Designing a nanobody against a DUF4258 domain-containing protein, one candidate at a time

The target is a DUF4258 domain-containing protein from Actinomycetes, possibly one domain of a longer chain: MRIHLGLVTATPSVERKLRSKHRGLTLADVRAAIQWPAVCASAWDDHPEYGRRLMAIGNDGRGEIVCYLTPIPYWDEDADTWALRTAWRL

The starting nanobody, with both chains numbered straight through from their first residue: QVQLQESGGGLVQAGGSLRLSCAASGNTSSIGVTGWYRQAPGKERELVASIFGTGLTAYADSVKGRFTISRDNAKNTVYLQMNSLKPEDTAVYYCAAVTYRTLYDDGAGEENYGYWGQGTQVTVSS

This is the structural model for those sequences.
Amino acid sequence: MRIHLGLVTATPSVERKLRSKHRGLTLADVRAAIQWPAVCASAWDDHPEYGRRLMAIGNDGRGEIVCYLTPIPYWDEDADTWALRTAWRL
Amino acid sequence: QVQLQESGGGLVQAGGSLRLSCAASGNTSSIGVTGWYRQAPGKERELVASIFGTGLTAYADSVKGRFTISRDNAKNTVYLQMNSLKPEDTAVYYCAAVTYRTLYDDGAGEENYGYWGQGTQVTVSS
């Protein structure tokens, strides 16, 4: 896998969404599941209308977390830094 | 709109196999994830397996190694192959879907599944 999730970032708005709508999920939980050196599975989800997202699935020790991310900058598929769009526990 | 129709349920002896089918119709290109849920009497509904548009899959721990979710895109059908069935697998099994729009913005927690089939009964006798 060429994808390297070196740094996962989130806006305050995304962090509030996770906390309020996703059962108290935090950026720290997401980082534990998918940010290097964590091992996760990932694949590009490329929708013609809704755009392209990286999907990643990892485990933070409490269970599996699924994430959608975009690279920073958005065109750089070799990015080290990624913006979290959403995440939820399975 | 999307319509989901389950089939393949029935009565089977412990150790046996069944294959459930979830046929989708309508705006099927809008589906971002399909999941199988089950609900036994007196229990909360639980996610059994899911398959994403990416091809990635996820399973409940209780079914890992025994159940396999797959998709035939030409038939717009998702399957749940259920092997080594146990009496504890007895439940009504529901096919459900999350649209890409919901998936990308909100994810696929149970509350985000907007389309549900009617359910199919699976009964595993000892």

No lab measurements are involved here: the structures and the effects on binding are all computational predictions.

1. F52M and Y100F, one mutation in CDR2 and one in CDR3, make a candidate that is far inferior to the starting design by the score. In the reference, F52 lies against the target's M55 and W88, while Y100 hydrogen-bonds to the target's D45 and also packs against D45, H47 and Y50. With both changes in place, the model no longer settles on a reliable position for either side chain. Phenylalanine lacks tyrosine's hydroxyl, so the loss of a polar partner for D45 may contribute, but the pair can't be separated. The reference stays as it was.

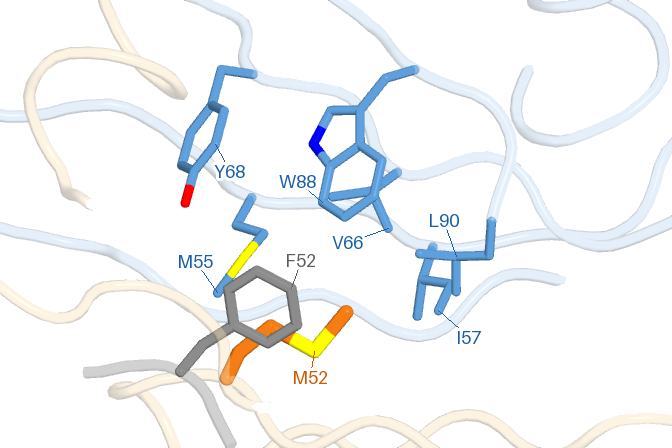
Close-up of F52M, with the old side chain in gray, the new one in orange and target residues including M55, I57 and W88 in blue. The close-ups each come from a single predicted structure, whose polar contacts are dashed; a bond that most other predictions lack is treated as absent in the text.

2. Y100L and G107W, both in CDR3, give a predicted loss against the same reference. Y100 starts with its hydrogen bond to the target's D45 and its packing on D45, H47 and Y50; L100 keeps only the packing on H47. At the other position, G107 merely grazes the target's T86 and W88, whereas W107 packs firmly on W88. That gain comes with losses nearby, since the binder's A108 lets go of W88 and R101 lets go of Y50, although F52 picks up I57. Leucine can't hydrogen-bond through its side chain, which probably hurts next to an acid like D45. The starting design remains the reference.

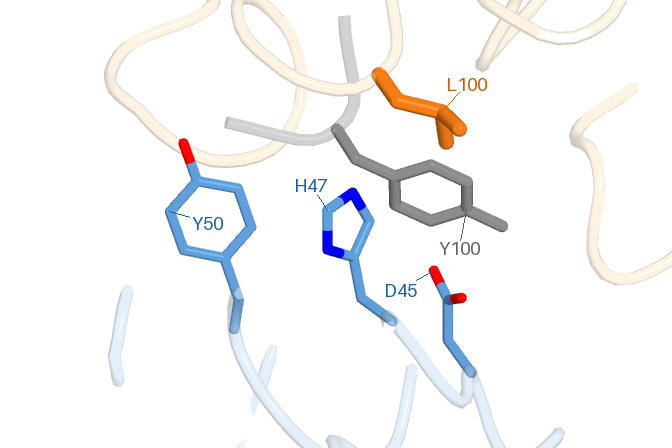
Close-up of Y100L beside the target's D45, H47 and Y50.

3. F52I, a single CDR2 mutation, is predicted to diminish binding. F52 packs on the target's M55 and W88, and I52 holds on to M55 only. The neighbours loosen too: T54 no longer packs on the target's A43 and M55, and L56 no longer packs on S42. Because nothing else changes, this loss belongs to position 52. Isoleucine is greasy but smaller than phenylalanine and not aromatic, so it is likely a poorer partner for W88. The mutation isn't kept.

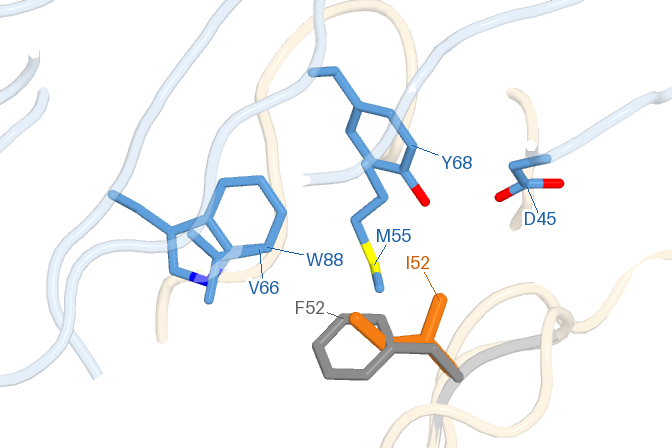
Close-up of F52I near target residues D45, M55, V66, Y68 and W88.

4. D105R and G107V, again both in CDR3, make a candidate whose modelled interaction is weaker than the reference's. The backbone of D105 hydrogen-bonds to the target's K17, and G107 has only slight contact with T86 and W88. Neither R105 nor V107 gets a dependable placement in the model. Arginine brings a positive charge close to the positively charged K17, which could plausibly work against binding, though valine's share is unknown. The reference doesn't change.

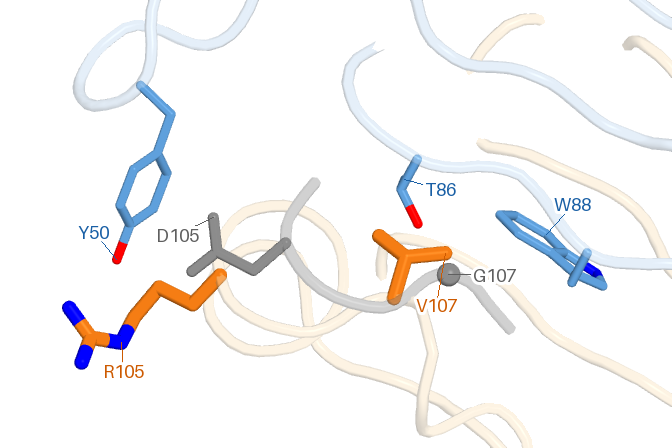
Close-up of D105R and G107V, with the target's Y50, T86 and W88 drawn.

5. L103Y and D106P, also in CDR3, have a strongly negative predicted effect. L103 packs on the target's Y68 and W88, a pairing of a greasy side chain with two aromatic rings. D106 has only passing contact with H22 and T86. After the changes, the model can't place Y103 or P106 with confidence. Proline stiffens the backbone and may disturb the loop, but the tyrosine could equally be at fault. Both mutations are dropped.

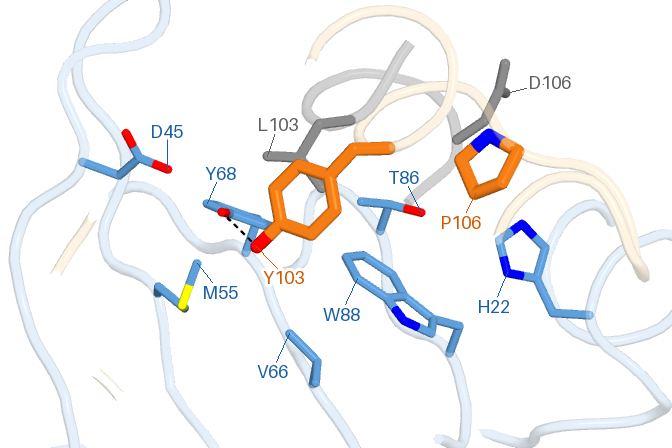
Close-up of L103Y and D106P among target residues including H22, Y68, T86 and W88.

6. F52L and T54E, two CDR2 mutations, are predicted to diminish binding by a wide margin. F52 covers the target's M55 and W88, and T54 packs on A43, D45 and M55. Neither L52 nor E54 has a trustworthy position in the new model. Glutamate puts a negative charge where threonine sat against the negatively charged D45, so repulsion is a reasonable suspicion. The candidate doesn't show how much of the loss comes from leucine. The starting design is still the reference.

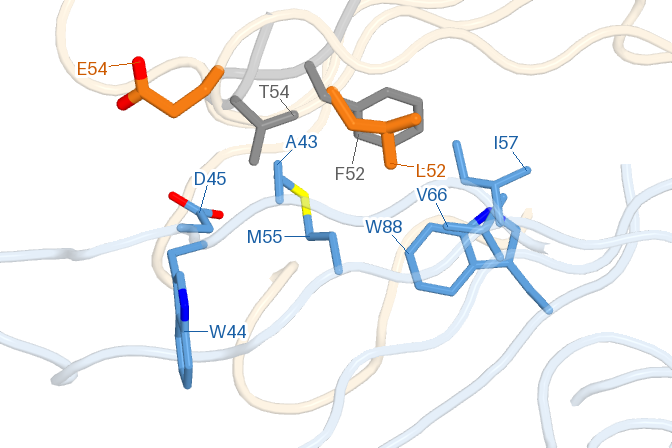
Close-up of F52L and T54E near the target's A43, D45, M55 and W88.

7. Y104W, a single CDR3 mutation, is far superior to the reference by the score. Y104 hydrogen-bonds through its side chain to the backbone of the target's D45 and G51, and packs on D45, H47, Y50, R53 and Y68. W104 gives up those hydrogen bonds and packs on Y50, G51, R52, R53 and Y68, while its own backbone hydrogen-bonds to R53. Elsewhere, T54 loses its packing on A43. Tryptophan's larger aromatic surface probably suits this patch, which includes two arginines and two tyrosines. W104 is carried forward into the new reference.

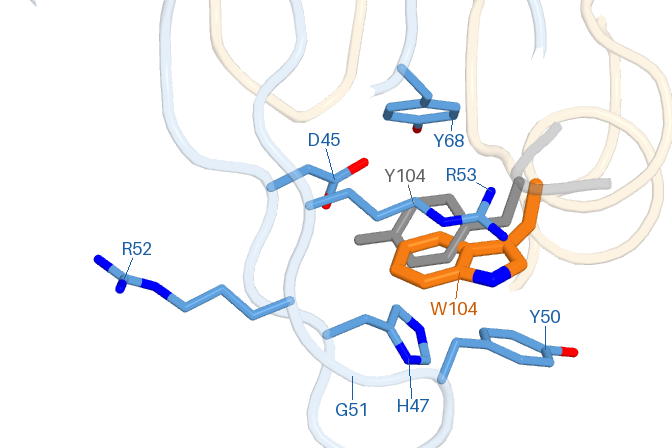
Close-up of Y104W over target residues D45, H47, Y50, G51, R52, R53 and Y68.

8. Y100R and G109E, both in CDR3, bring a predicted gain over the W104 reference. Y100 here packs on the target's D45, H47 and Y50. R100 forms a salt bridge with D45, hydrogen-bonds to the backbone of D46 and still packs on H47. G109 hardly meets W88, whereas E109 hydrogen-bonds to H22 and packs on H22 and W88. In addition, W104 now packs on D45, and the binder's E111 forms a salt bridge with the target's R23. The likely reason is matched charge, positive against D45 and negative near R23, but the two mutations share the credit. R100 and E109 join W104 in the reference.

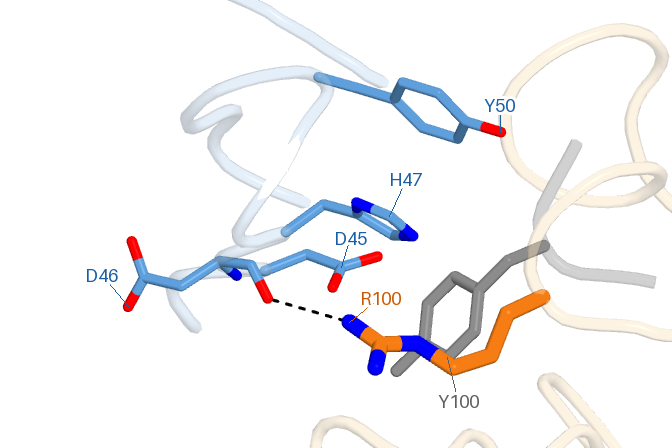
Close-up of Y100R facing the target's D45, D46, H47 and Y50.

9. Y59Q in CDR2 and A108G in CDR3 leave the score about where it was. Y59 makes only light contact with the target's E64 and L90, and Q59 keeps just the touch on E64. A108 packs on W88, a contact that fades to a graze with G108. The binder's A58 also stops packing on L90. These contacts look peripheral, which would fit the flat result, although two opposing effects could also cancel. With no predicted advantage, neither mutation is adopted.

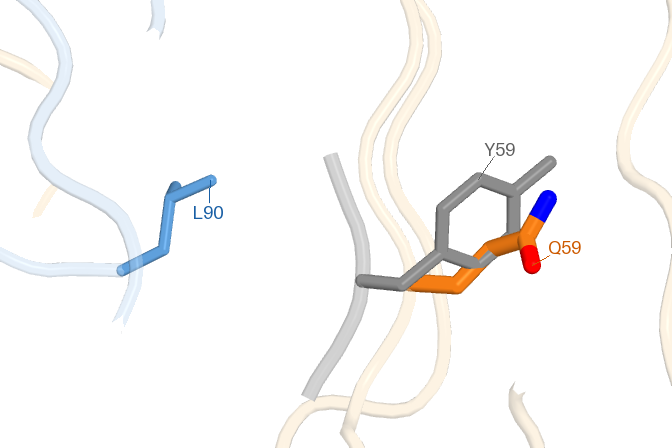
Close-up of Y59Q by the target's L90.

10. Y59F and A108M, at the same two positions, make a candidate that is inferior by the score. F59 gains a hydrogen bond from its backbone to the target's E64, and M108 still packs on W88 as A108 does. The losses are around them: F52 and E109 both come off W88, and E111 loses its salt bridge with R23. Methionine is much bulkier than alanine and may crowd the other residues sharing W88. The reference stays with Y59 and A108.

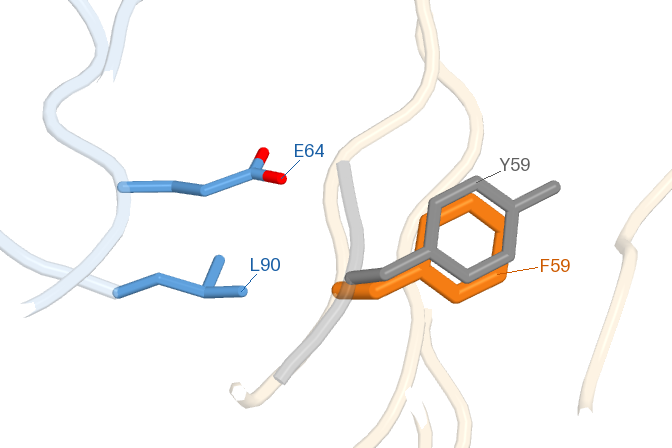
Close-up of Y59F near the target's E64 and L90.

11. Y59H in CDR2 and G107S in CDR3 together cause a large predicted loss. At the mutated positions little seems to be at stake, since H59 still skims the target's E64 without reaching L90, and S107 loses the faint contact G107 had with W88. Other CDR3 residues change more: R101 no longer packs on Y50, E109 no longer packs on H22, and E111 loses its salt bridge with R23. Those lost polar and charged contacts may matter, but they don't show which mutation is responsible. Neither is kept.

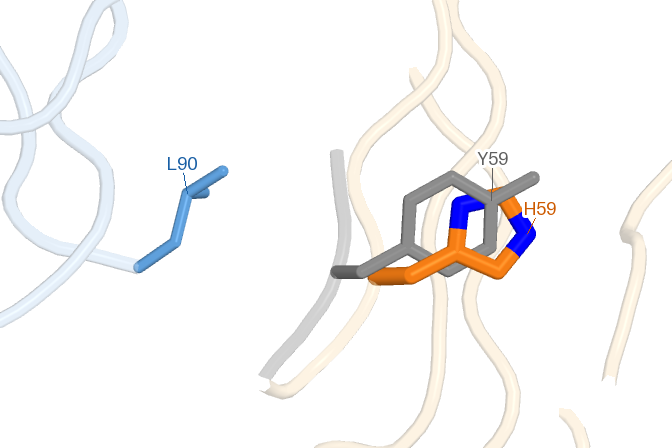
Close-up of Y59H by the target's L90.

12. T54D in CDR2 and W104Y in CDR3 make the modelled interaction much weaker. T54 packs on the target's D45 and M55. W104 packs on D45, H47, Y50, G51, R52 and R53, with its backbone hydrogen-bonded to R53. The model is unsure where either D54 or Y104 belongs. Aspartate would set one negative charge against another at D45, and tyrosine offers less aromatic surface than tryptophan; either could contribute. The reference keeps T54 and W104.

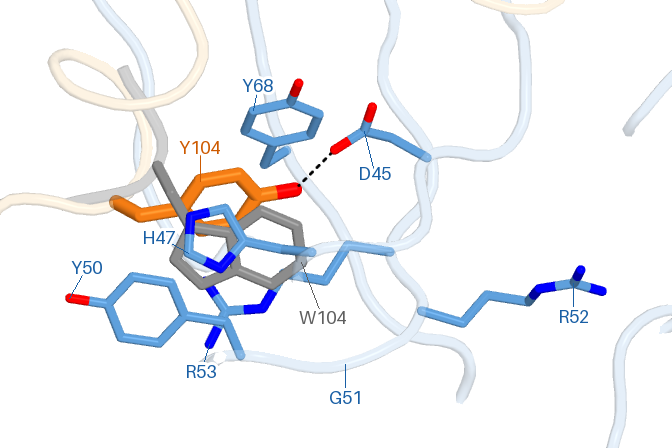
Close-up of W104Y over target residues D45, H47, Y50, G51, R52, R53 and Y68.

13. F52Y in CDR2 and D106Y in CDR3 have a positive predicted effect. F52 packs on the target's M55, I57, V66 and W88, and Y52 keeps all four contacts while adding a hydrogen bond to W88. Y106, like D106, only brushes H22. Around them, E109 takes over the salt bridge with R23 from E111 but leaves W88, and A58 leaves L90. Tyrosine retains the aromatic ring and adds a polar hydroxyl, a likely benefit here, though D106Y may also have a part. Y52 and Y106 are carried forward.

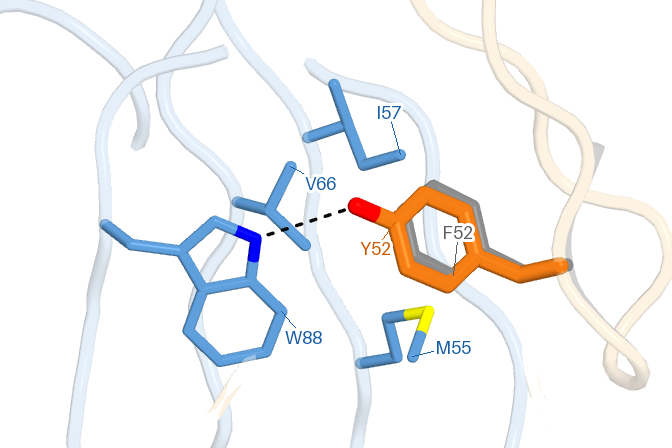
Close-up of F52Y with the target's M55, I57, V66 and W88.

14. S50G, a lone CDR2 mutation, is far inferior to the updated reference by the score. S50 has only a glancing contact with the target's L90, and G50 has no lasting one. Meanwhile other binder residues gain contacts: A58 packs on L90, K64 on E64 and W104 on Y68. The contacts therefore don't explain the drop. Glycine makes a backbone more flexible, so a less well-held loop is possible, but that is a guess. S50 stays.

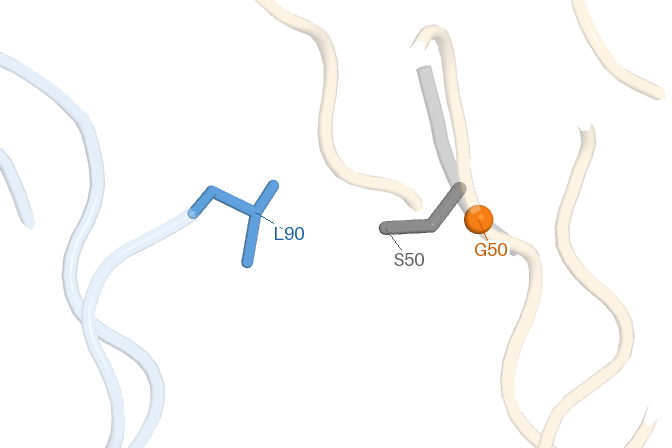
Close-up of S50G by the target's L90.

15. L56N in CDR2 and G107K in CDR3 are predicted to diminish binding heavily. L56 packs on the target's A41, S42, A43, M55 and I57, a largely nonpolar surface, while G107 just grazes W88. Neither N56 nor K107 can be positioned with confidence. Asparagine is polar and a poor match for that greasy surface, which may account for part of the loss; the lysine's effect can't be told apart. The reference is unchanged.

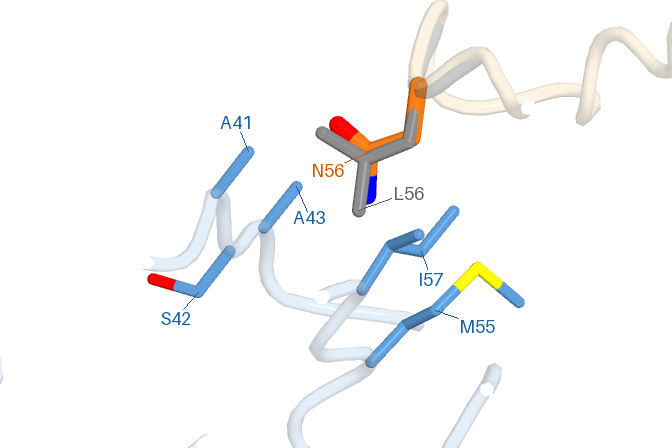
Close-up of L56N, with the variant laid onto the earlier design's pose, near the target's A41, S42, A43, M55 and I57.

16. Y52I, on its own in CDR2, brings a large predicted loss. Y52 packs on the target's M55, I57, V66 and W88 and hydrogen-bonds to W88; I52 retains only M55. T54 also loses M55, while A58 gains L90 and E109 gains W88, evidently without making up the difference. Isoleucine has neither the aromatic ring nor the hydroxyl, the probable cause of the drop. Y52 remains in the reference.

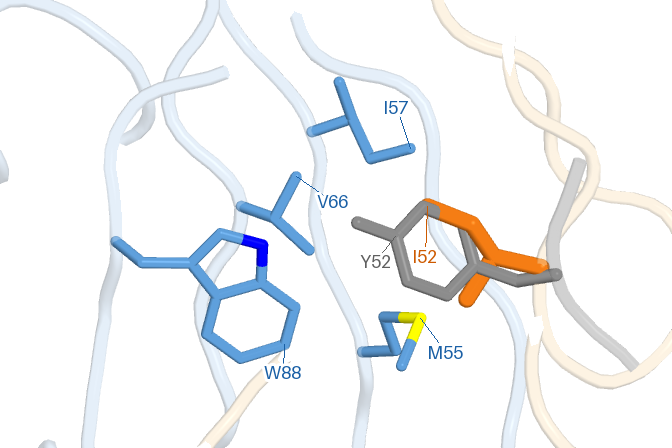
Close-up of Y52I with the target's M55, I57, V66 and W88.

17. A58W in CDR2 and L103I in CDR3 form a candidate that scores as far inferior to the reference. A58 packs on the target's I57 and E64, while W58 packs on E64 and L90 and hydrogen-bonds to E64. I103 keeps L103's packing on Y68 and W88. R101 gains a hydrogen bond to Y50, and E109 packs on W88. Against that, the binder's L47 leaves L90, and Y52 loses both its packing on V66 and its hydrogen bond to W88. The much larger tryptophan may push its neighbours aside, though the isoleucine isn't cleared. Neither mutation is retained.

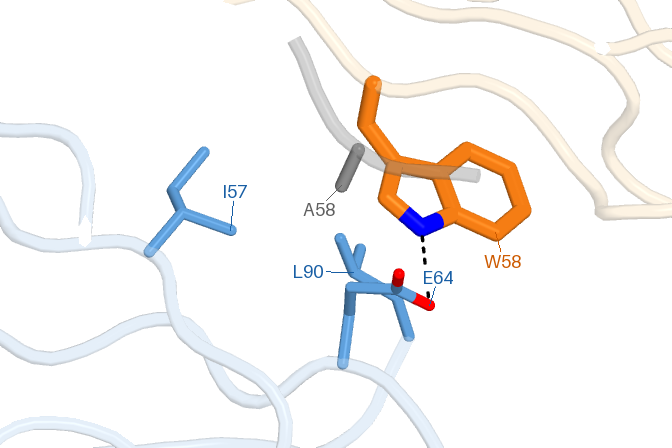
Close-up of A58W near the target's I57, E64 and L90.

The best design overall is thus the one from candidate 13, which carries F52Y, Y100R, Y104W, D106Y and G109E and is predicted to be far superior to the starting nanobody: QVQLQESGGGLVQAGGSLRLSCAASGNTSSIGVTGWYRQAPGKERELVASIYGTGLTAYADSVKGRFTISRDNAKNTVYLQMNSLKPEDTAVYYCAAVTRRTLWDYGAEEENYGYWGQGTQVTVSS

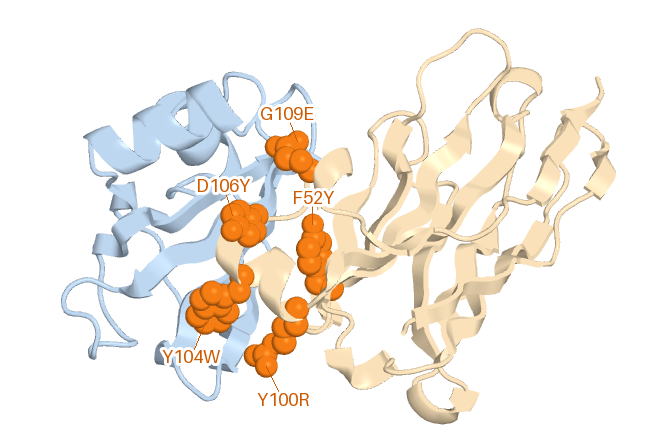
The whole final complex, with the target in pale blue, the binder in pale orange and the side chains that differ from the start as orange spheres.

What the predictions favor, then, is a binder that meets this target with aromatic and greasy side chains in the middle and well-placed charges beside them. Position 52 wants an aromatic residue against the target's M55, I57, V66 and W88. Isoleucine loses there twice as a single mutation, and tyrosine appears in an improved candidate, though alongside D106Y. Position 104 wants tryptophan over Y50, G51, R52 and R53, the clearest single gain of all. Position 56 appears to want a greasy residue such as leucine, and so does 103, facing Y68 and W88, but their replacements were only tried in pairs.

For charge, arginine at 100 suits the target's D45 and glutamate at 109 suits H22 and R23, with the caveat that they arrived together. An acid at 54, close to D45, is best avoided: both candidates with one lose heavily, each with a second mutation that may share the blame. Small residues look safest at 58 and 107, where every larger side chain tried sits in a losing pair. Position 59 and position 108 seem to offer little to gain from the changes tried. Serine at 50 is worth keeping even though its contacts don't show why.